# Antibody replacements against a putative toxin-antitoxin nuclease

The target is a putative nuclease of a predicted toxin-antitoxin system from Hyphomicrobiales.

Target sequence: MRFVVDMNLSPVWTDVLRSDGHDAVHWQDLGPRHARDEEILTRAGEDSRVILTADLDFGEAVVRGRLTAPSVVQLRCGNVDPAEVGQAVLAALREAGGALAGGAVLTIDKDRSRMRRGQQSTSSTDPSDG

Starting Fv, numbered sequentially along each chain: VH: EVKLHQSGAELVNPGASVKISCKAPGYSFAYHLTEWVKQRPGHGLEWIGEILPMLNIINYNEKFKDKATFTADTSSNTAYMQLSSLTSDDSAVYYCAKYSYRYWGQGTTVTVSS VL: DIELTQSPSSMYASLGERVTITCKASQDIYNSLNWFQQKPGKSPKTLIYHANKLADGVPSRFSGSGSGQDYSLIISSLEFEDMGIYYCLQDKKIGKTFGGGTKLELK

The two are predicted to dock like this:
């Protein structure tokens, strides 16, 4: 998968993601370090990158706005040290796979992960949207 | 200035093994990928593989998976690459690199005698 | 594997000239391209990362451009200290690959 790591996470997370075969970049290498969340959301959607973040702001924006891009992964593990949670996060991303598309919001805490979408309508019959 | 220190040059017989070290100064060694790169005269640069010590994640270039073995010692901030069953094709300069190739070791010349 | 085709393989240039070196990828690499300089007997030195970001301590006469499959390293005004071999590297995914190199010599 392709990711952008939010400013509230260490750049170390790019190496963690890359070590598991992902295309990862930290926001500090894409745009202004004090960019607003709206700018990061827009750029991630345009670049087809999933946002990895340590807070709920992006996921709430995707759900409330009914966005189809970007998808968001939110770390709610308490401690976001990659040495402690890195393996669990990588495992959750592998399990999610293609389901992490189309404006999905994956929340990872220390015990499990949960997925939400802004659009809960059953009008679509295509289950491939993840 | 070079921030990564590699072990010295090696002159070895065919069929032998060699272990190259890469010592990183500092406290973040385990948190960053250590990359290994081969440079033969006239052949440019080849990626051998990488190790992420804190998670013990190792990725080899398929070409080198039966040639190279990576280990790391976080207590000494040192990564290792062992090359086995050496042939003349293994004669090269070997580099380590870290922080997305921002820092490179000085290189280790391995010469396999014929 | 993603192949990188680097051009030219060698070139001569005069001091003060604008120099352009190209790197073409076999598939889209989404700006996951780095440029290095290597002088004889020395380790490679990073000039550009993420296609167009200048590494710390690198002179501003160096720049990178491009997207998709087509990337360039530009030296706006060649200095004597810029002689050496230049390489590109893609790091989009596992199975990282280097370009074949460009030897830059003083005319």
């Amino acid at each position: 998968m392709r990711f952008v790591v939010d400013m509230n996470l260490s750049p170390v997370w790019t190496d963690v993601l890359r070590s598991d075969g992902h295309d990862a970049v930290h926001w500090q290498d894409l745009g202004p370090r004090h960019a607003r969340d709206e700018e990061i959301l827009t750029r991630a959607g345009e670049d087809s990158r999933v946002i990895l973040t340590a807070d709920l702001d992006f996921g709430e924006a995707v759900v409330r706005g009914r966005l189809t891009a970007p998808s968001v992964v939110q770390l709610r593990c308490g401690n976001v040290d990659p040495a402690e949670v890195g393996q669990a996060v990588l495992a959750a991303l592998r399990e999610a796979g293609g389901a992490l598309a189309g404006g999905a919001v994956l929340t990872i805490d220390k015990d499990r992960s949960r997925m939400r979408r802004g659009q809960q309508s059953t009008s679509s019959t295509d289950p491939s949207d993840g | 200035e070079v921030k990564l220190h590699q072990s010295g040059a090696e002159l070895v017989n065919p069929g032998a093994s060699v272990k190259i070290s890469c010592k990183a100064p500092g406290y973040s060694f385990a948190y960053h990928l250590t990359e290994w790169v081969k440079q033969r005269p006239g052949h440019g640069l080849e990626w051998i593989g990488e190790i992420l010590p804190m998670l013990n994640i190792i990725n080899y270039n398929e070409k080198f998976k039966d040639k190279a073995t990576f280990t790391a010692d976080t207590s000494s901030n040192t990564a290792y690459m062992q090359l086995s069953s050496l042939t003349s094709d293994d004669s090269a300069v070997y580099y380590c690199a870290k922080y997305s190739y921002r820092y490179w070791g000085q290189g280790t010349t391995v010469t396999v005698s014929s | 594997d993603i192949e990188l085709t680097q051009s030219p393989s060698s070139m001569y240039a005069s001091l003060g000239e604008r120099v352009t070196i190209t790197c073409k990828a076999s598939q889209d690499i989404y700006n996951s391209l780095n440029w290095f300089q290597q002088k004889p007997g020395k380790s490679p030195k990073t000039l550009i990362y993420h296609a167009n970001k200048l590494a710390d301590g690198v002179p501003s006469r160096f720049s990178g451009s491009g997207s998709g499959q087509d990337y360039s390293l530009i030296i706006s005004s060649l200095e004597f200290e810029d002689m050496g071999i230049y390489y590109c590297l893609q790091d989009k995914k596992i199975g990282k690959t280097f370009g074949g190199g460009t030897k830059l010599e003083l005319k």

Every structure and effect described here is a computational prediction, untested by experiment.

## VH against the target's helices

The first mutant changes VH leucine 55 to methionine and ranks worse than the starting baseline. Leu55, in CDR-H2, lies against target Val16, Gly86 and Gln87, with a backbone hydrogen bond to Gln87. Methionine keeps all this and reaches target Leu90, so the contacts do not explain the decline.

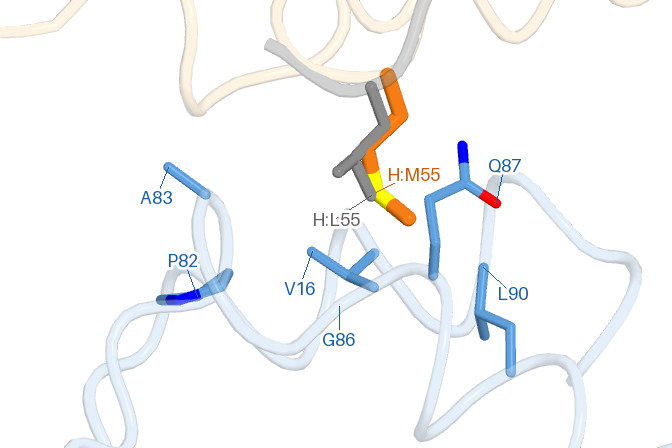
VH leucine 55 to methionine near target Val16, Gly86, Gln87 and Leu90, with the old side chain gray, the new one orange and target residues blue. Here and below, any dashes link polar atoms that lie close in one sampled model; only those that persist from model to model count as bonds in the text.

With VH leucine 33 to valine, predicted binding is essentially unchanged. The smaller CDR-H1 residue still touches target Asp15 but loses its backbone hydrogen bond there, apparently at little cost.

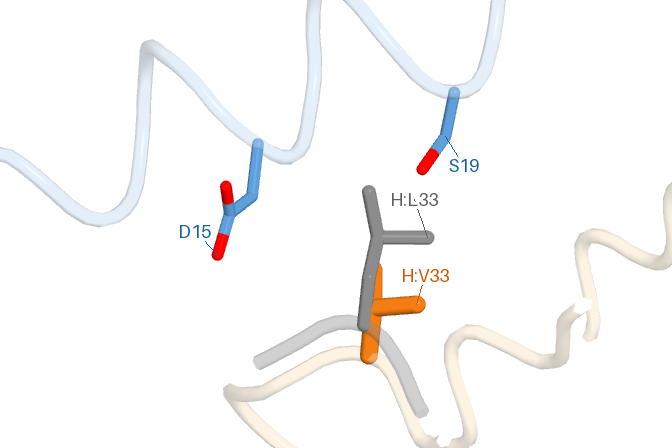
VH leucine 33 to valine beside target Asp15 and Ser19.

Replacing VH leucine 55 with valine is expected to hurt. Valine retains the contacts with target Gly86 and Gln87 but no longer meets Val16. It is probably too short to bridge the two helices.

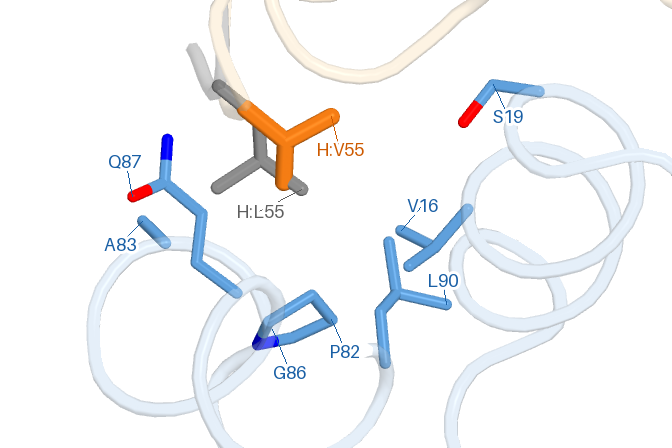
VH leucine 55 to valine among target Val16, Gly86 and Gln87.

## Near target Asp29 and Arg18

VL tyrosine 49 to histidine ranks about level with the baseline. Either ring rests against target Asp29, suggesting that this framework position has no particular need for tyrosine.

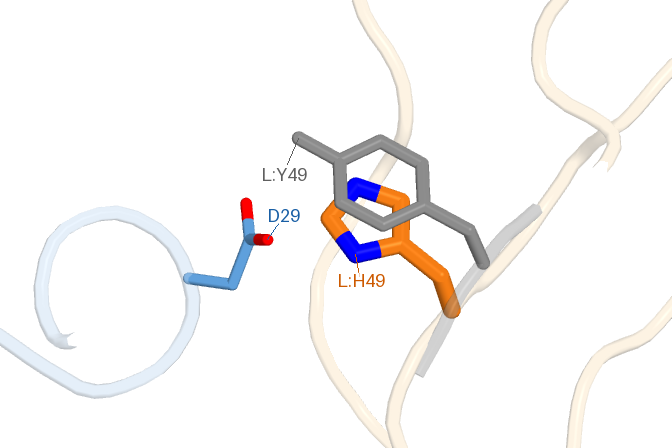
VL tyrosine 49 to histidine beside target Asp29.

VH serine 100 to glutamate also leaves predicted binding much as it was. In CDR-H3, serine only grazes target Asp15 and Arg18. Glutamate forms a salt bridge with Arg18 but brings its negative charge near target Asp15 and Asp29, so attraction and repulsion may cancel.

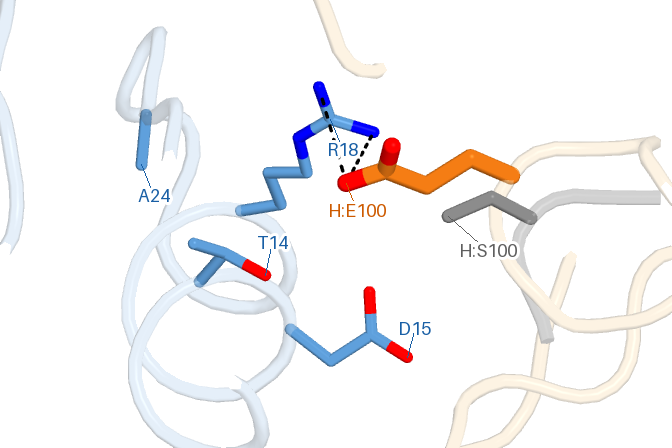
VH serine 100 to glutamate near target Asp15 and Arg18.

## CDR-H1 and CDR-H2

Changing VH isoleucine 57 to serine makes no appreciable difference to the ranking. Packing against target Ser19 gives way to a hydrogen bond with its backbone, while VH Leu55 loses its contacts with target Val16 and Gly86 and its bond to Gln87. The new bond may offset these losses.

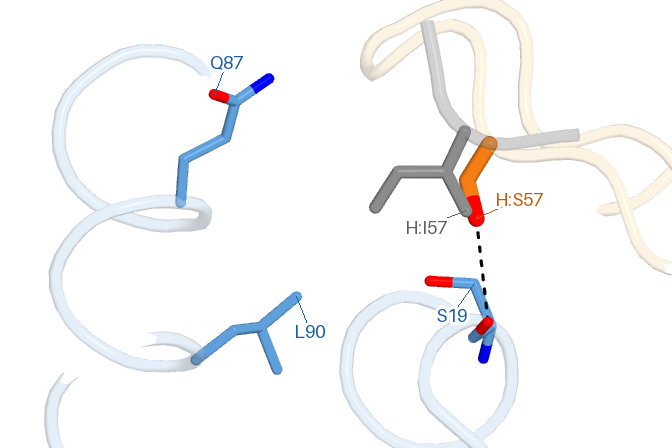
VH isoleucine 57 to serine near target Ser19, Gln87 and Leu90.

VH tyrosine 31 to glutamate is expected to help, and this mutant becomes the baseline. Tyrosine touches target Val12 and Ala83 and hydrogen-bonds to Asp81, whereas glutamate keeps only the Val12 contact. VL His50 also loses touch with target Val25. VH His32 gains a hydrogen bond to target Asp15, but that bond appears in mutants that rank worse too, leaving the improvement without a clear explanation.

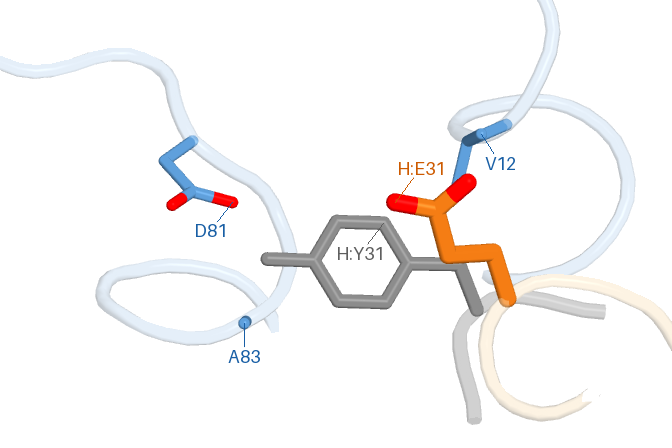
VH tyrosine 31 to glutamate near target Val12, Asp81 and Ala83.

For VH leucine 55 to alanine, predicted binding is sharply reduced. The complex cannot be modelled reliably, so there are no new contacts to inspect. Together with valine, the result suggests that this position needs a side chain long enough to fill the space between target Val16, Gly86 and Gln87.

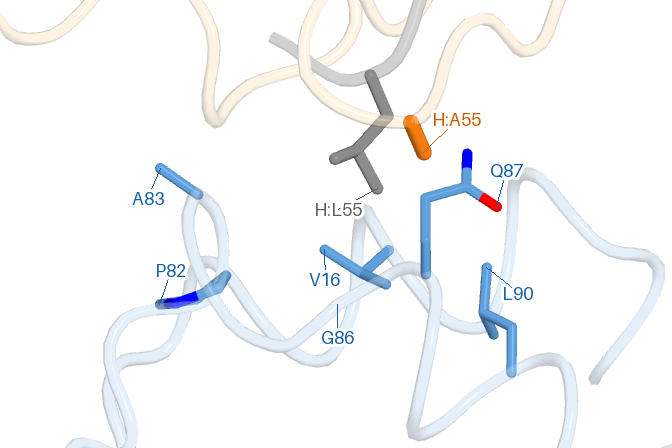
VH leucine 55 to alanine, shown with target Val16, Gly86 and Gln87.

VH leucine 52 to aspartate ranks far worse, again without a dependable binding geometry. Leucine covers target Val16 and Ser19. Aspartate would remove hydrophobic surface and place a charge against valine, which cannot compensate for the water that charge must shed.

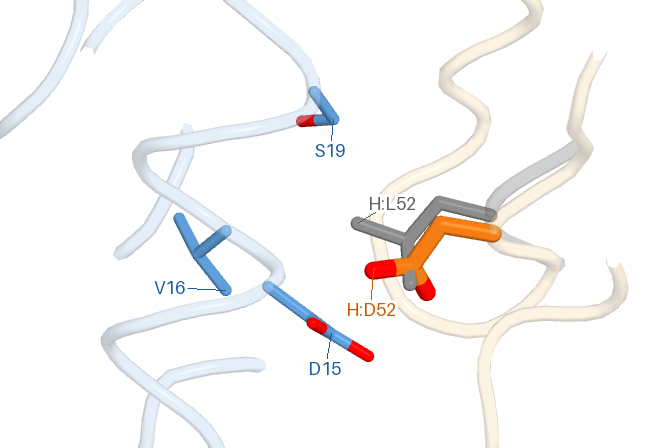
VH leucine 52 to aspartate, laid onto the baseline's pose beside target Asp15, Val16 and Ser19.

## The VL loops and VH position 55

Predicted binding is improved by VL lysine 92 to glycine, which is carried forward. Lysine, in CDR-L3, lies against target Asp23 without forming a salt bridge. Glycine makes only glancing contact with target Gly21, His22 and Asp23. Removing the side chain may relieve crowding or give the loop useful freedom.

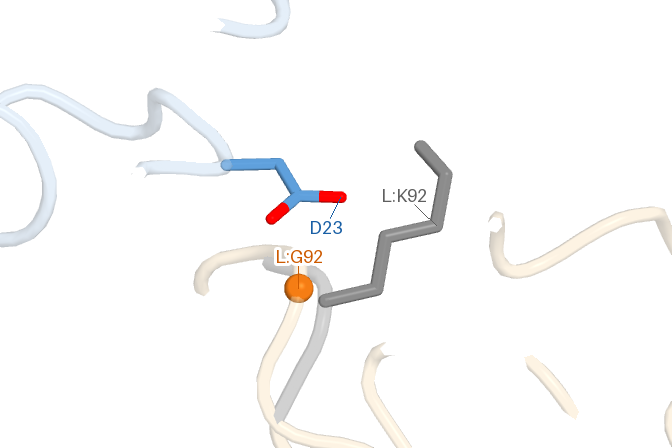
VL lysine 92 to glycine beside target Asp23.

The next mutant combines VH leucine 55 to methionine, VH tyrosine 99 to arginine, VL tyrosine 30 to histidine and VL tyrosine 49 to isoleucine. It ranks better, and all four replacements enter the baseline.

VH Met55 again extends to target Leu90, while neither residue at VH 99 makes a lasting target contact. VL His30 preserves tyrosine's packing against target Arg2 and its backbone hydrogen bond to Arg49, and adds a hydrogen bond to Arg2. VL Ile49 largely withdraws from target Asp29. Elsewhere, VL Ser32 gains a hydrogen bond to target Arg49, and VL Lys53 gains one to the backbone of target Gln28. This richer polar network may matter, but no single replacement can be credited.

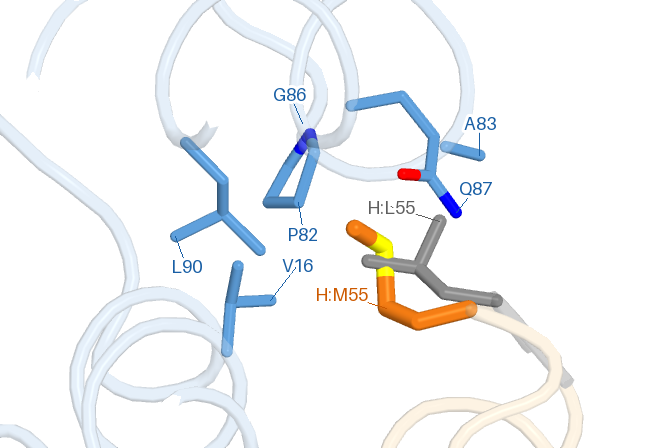
VH leucine 55 to methionine near target Val16, Gln87 and Leu90.

Changing VL glycine 92 to aspartate is expected to hurt. Where glycine hardly meets the target, aspartate makes a salt bridge with target Arg2 but sits near the like-charged Asp23. VL Ser32 also loses its bond to target Arg49. Since glycine outranks both lysine and aspartate, this spot may have little room for a charged side chain of either sign.

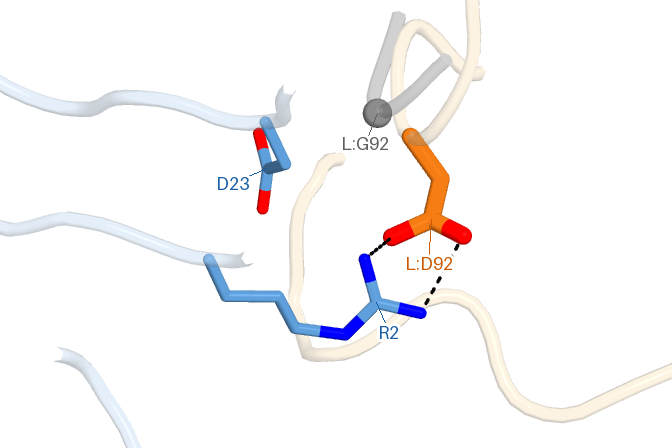
VL glycine 92 to aspartate near target Arg2 and Asp23.

Reverting VH methionine 55 to leucine leaves predicted binding about the same, and methionine stays in the baseline. Only the contact with target Leu90 disappears. Methionine is therefore unlikely to account for the combined mutant's gain, and its earlier penalty seems to depend on the surrounding sequence.

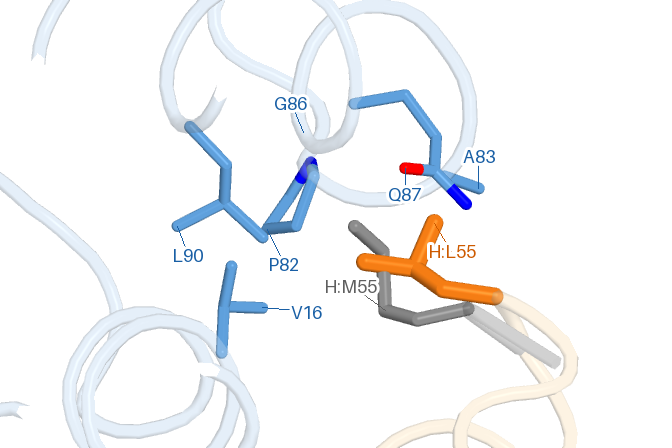
VH methionine 55 to leucine near target Val16, Gln87 and Leu90.

## Polar contacts across both chains

Another mutant makes four VH replacements: isoleucine 57 to arginine, asparagine 59 to aspartate, serine 100 to asparagine and arginine 102 to lysine. It ranks worse. Arg57 still touches target Ser19, and Asn100 keeps the hydrogen bond that serine now makes to target Arg18. However, Asp59 loses the hydrogen bond to the target Ser19 backbone, Lys102 loses the salt bridge to target Asp29, and VH Leu52 parts from target Val16. Any of these losses could contribute.

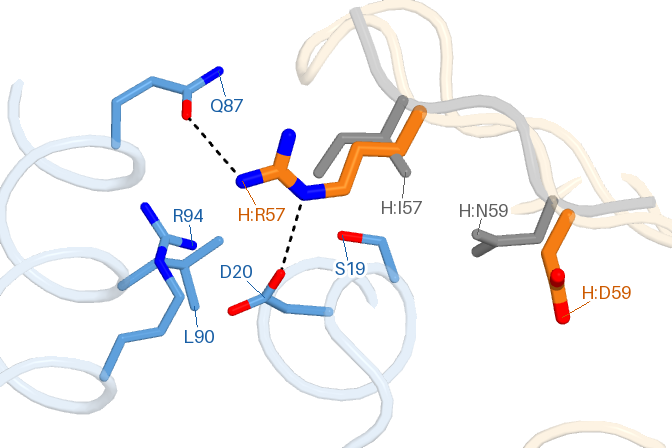
VH isoleucine 57 to arginine and asparagine 59 to aspartate near target Ser19, Asp20 and Arg94.

With VL histidine 50 to glutamate, predicted binding is greatly reduced. Glutamate keeps this CDR-L2 position's contacts with target Val25 and Leu30 and adds a salt bridge to Arg49, but approaches the negative Asp23. VL His30 also trades its hydrogen bonds to target Arg2 and Arg49 for a backbone bond to Arg2. Repulsion, a charge against nonpolar residues and the disturbed network probably outweigh the salt bridge.

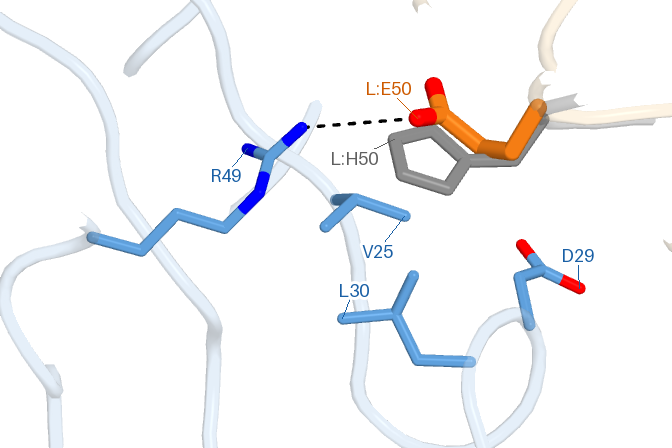
VL histidine 50 to glutamate among target Val25, Asp29, Leu30 and Arg49.

A mutant combining VH glutamate 50 to phenylalanine, VH serine 100 to lysine, VL serine 32 to glycine and VL lysine 53 to leucine ranks far worse. VH Phe50 settles against target Ser19, which glutamate only skims. VH Lys100 forms a salt bridge with target Asp23, but presses against the positive Arg18 in place of serine's hydrogen bond.

VL Gly32 gives up hydrogen bonds to target Asp23 and Arg49. VL Leu53 touches target Leu30 but forfeits the bond to Gln28 and the salt bridge to Asp29. VH Leu52, Met55 and Asn59 lose contacts too. Although VH Glu35 gains a salt bridge to target Arg18, the overall loss of polar partners is a plausible cause, with no replacement singled out.

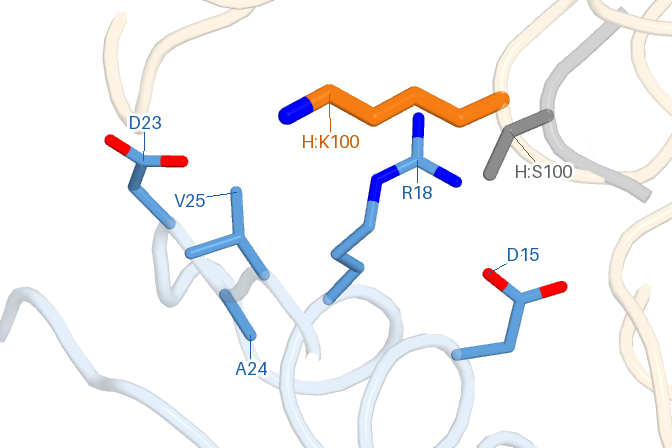
VH serine 100 to lysine near target Asp15, Arg18 and Asp23.

## The complex as a whole

The best design carries VH Glu31, Met55 and Arg99 with VL His30, Ile49 and Gly92. It ranks far better than the start, and its interface is predicted with confidence.

Final sequence: VH: EVKLHQSGAELVNPGASVKISCKAPGYSFAEHLTEWVKQRPGHGLEWIGEILPMMNIINYNEKFKDKATFTADTSSNTAYMQLSSLTSDDSAVYYCAKRSYRYWGQGTTVTVSS VL: DIELTQSPSSMYASLGERVTITCKASQDIHNSLNWFQQKPGKSPKTLIIHANKLADGVPSRFSGSGSGQDYSLIISSLEFEDMGIYYCLQDGKIGKTFGGGTKLELK

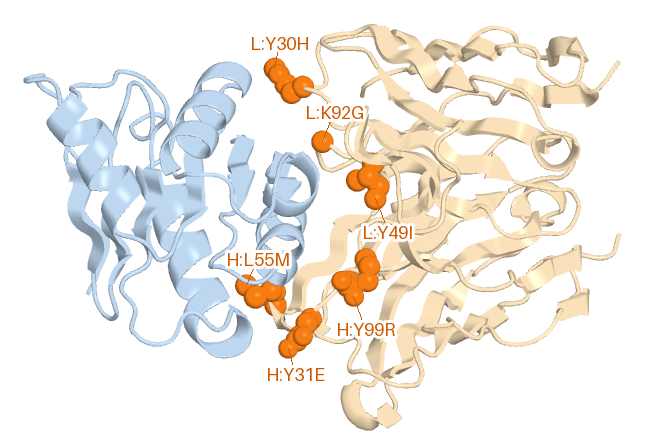
The final complex, with the target pale blue, the binder pale orange and side chains that differ from the start as orange spheres.

On the target's helices, the predictions favor hydrophobic coverage: leucine at VH 52 against Val16 and Ser19, and leucine or methionine at VH 55 reaching Val16, Gly86 and Gln87. At VH 31, beside target Val12, glutamate is preferred to tyrosine.

Across the polar surface, they favor histidine at VL 50 against target Val25 and Leu30, and glycine at VL 92. The best model also pairs VL His30 and Ser32 with target Arg2, Asp23 and Arg49, VL Asp91 and VH Ser100 with target Arg18, VH Asn59 with target Ser19, and VL Lys53 and VH Arg102 with target Asp29, though these pairings' individual worth is unresolved.

The predictions argue against short side chains at VH 55 and acidic ones at VH 52, VL 50 and VL 92. Positive and negative residues sit close together on this target, so a new salt bridge is not expected to help when it also brings like charges together.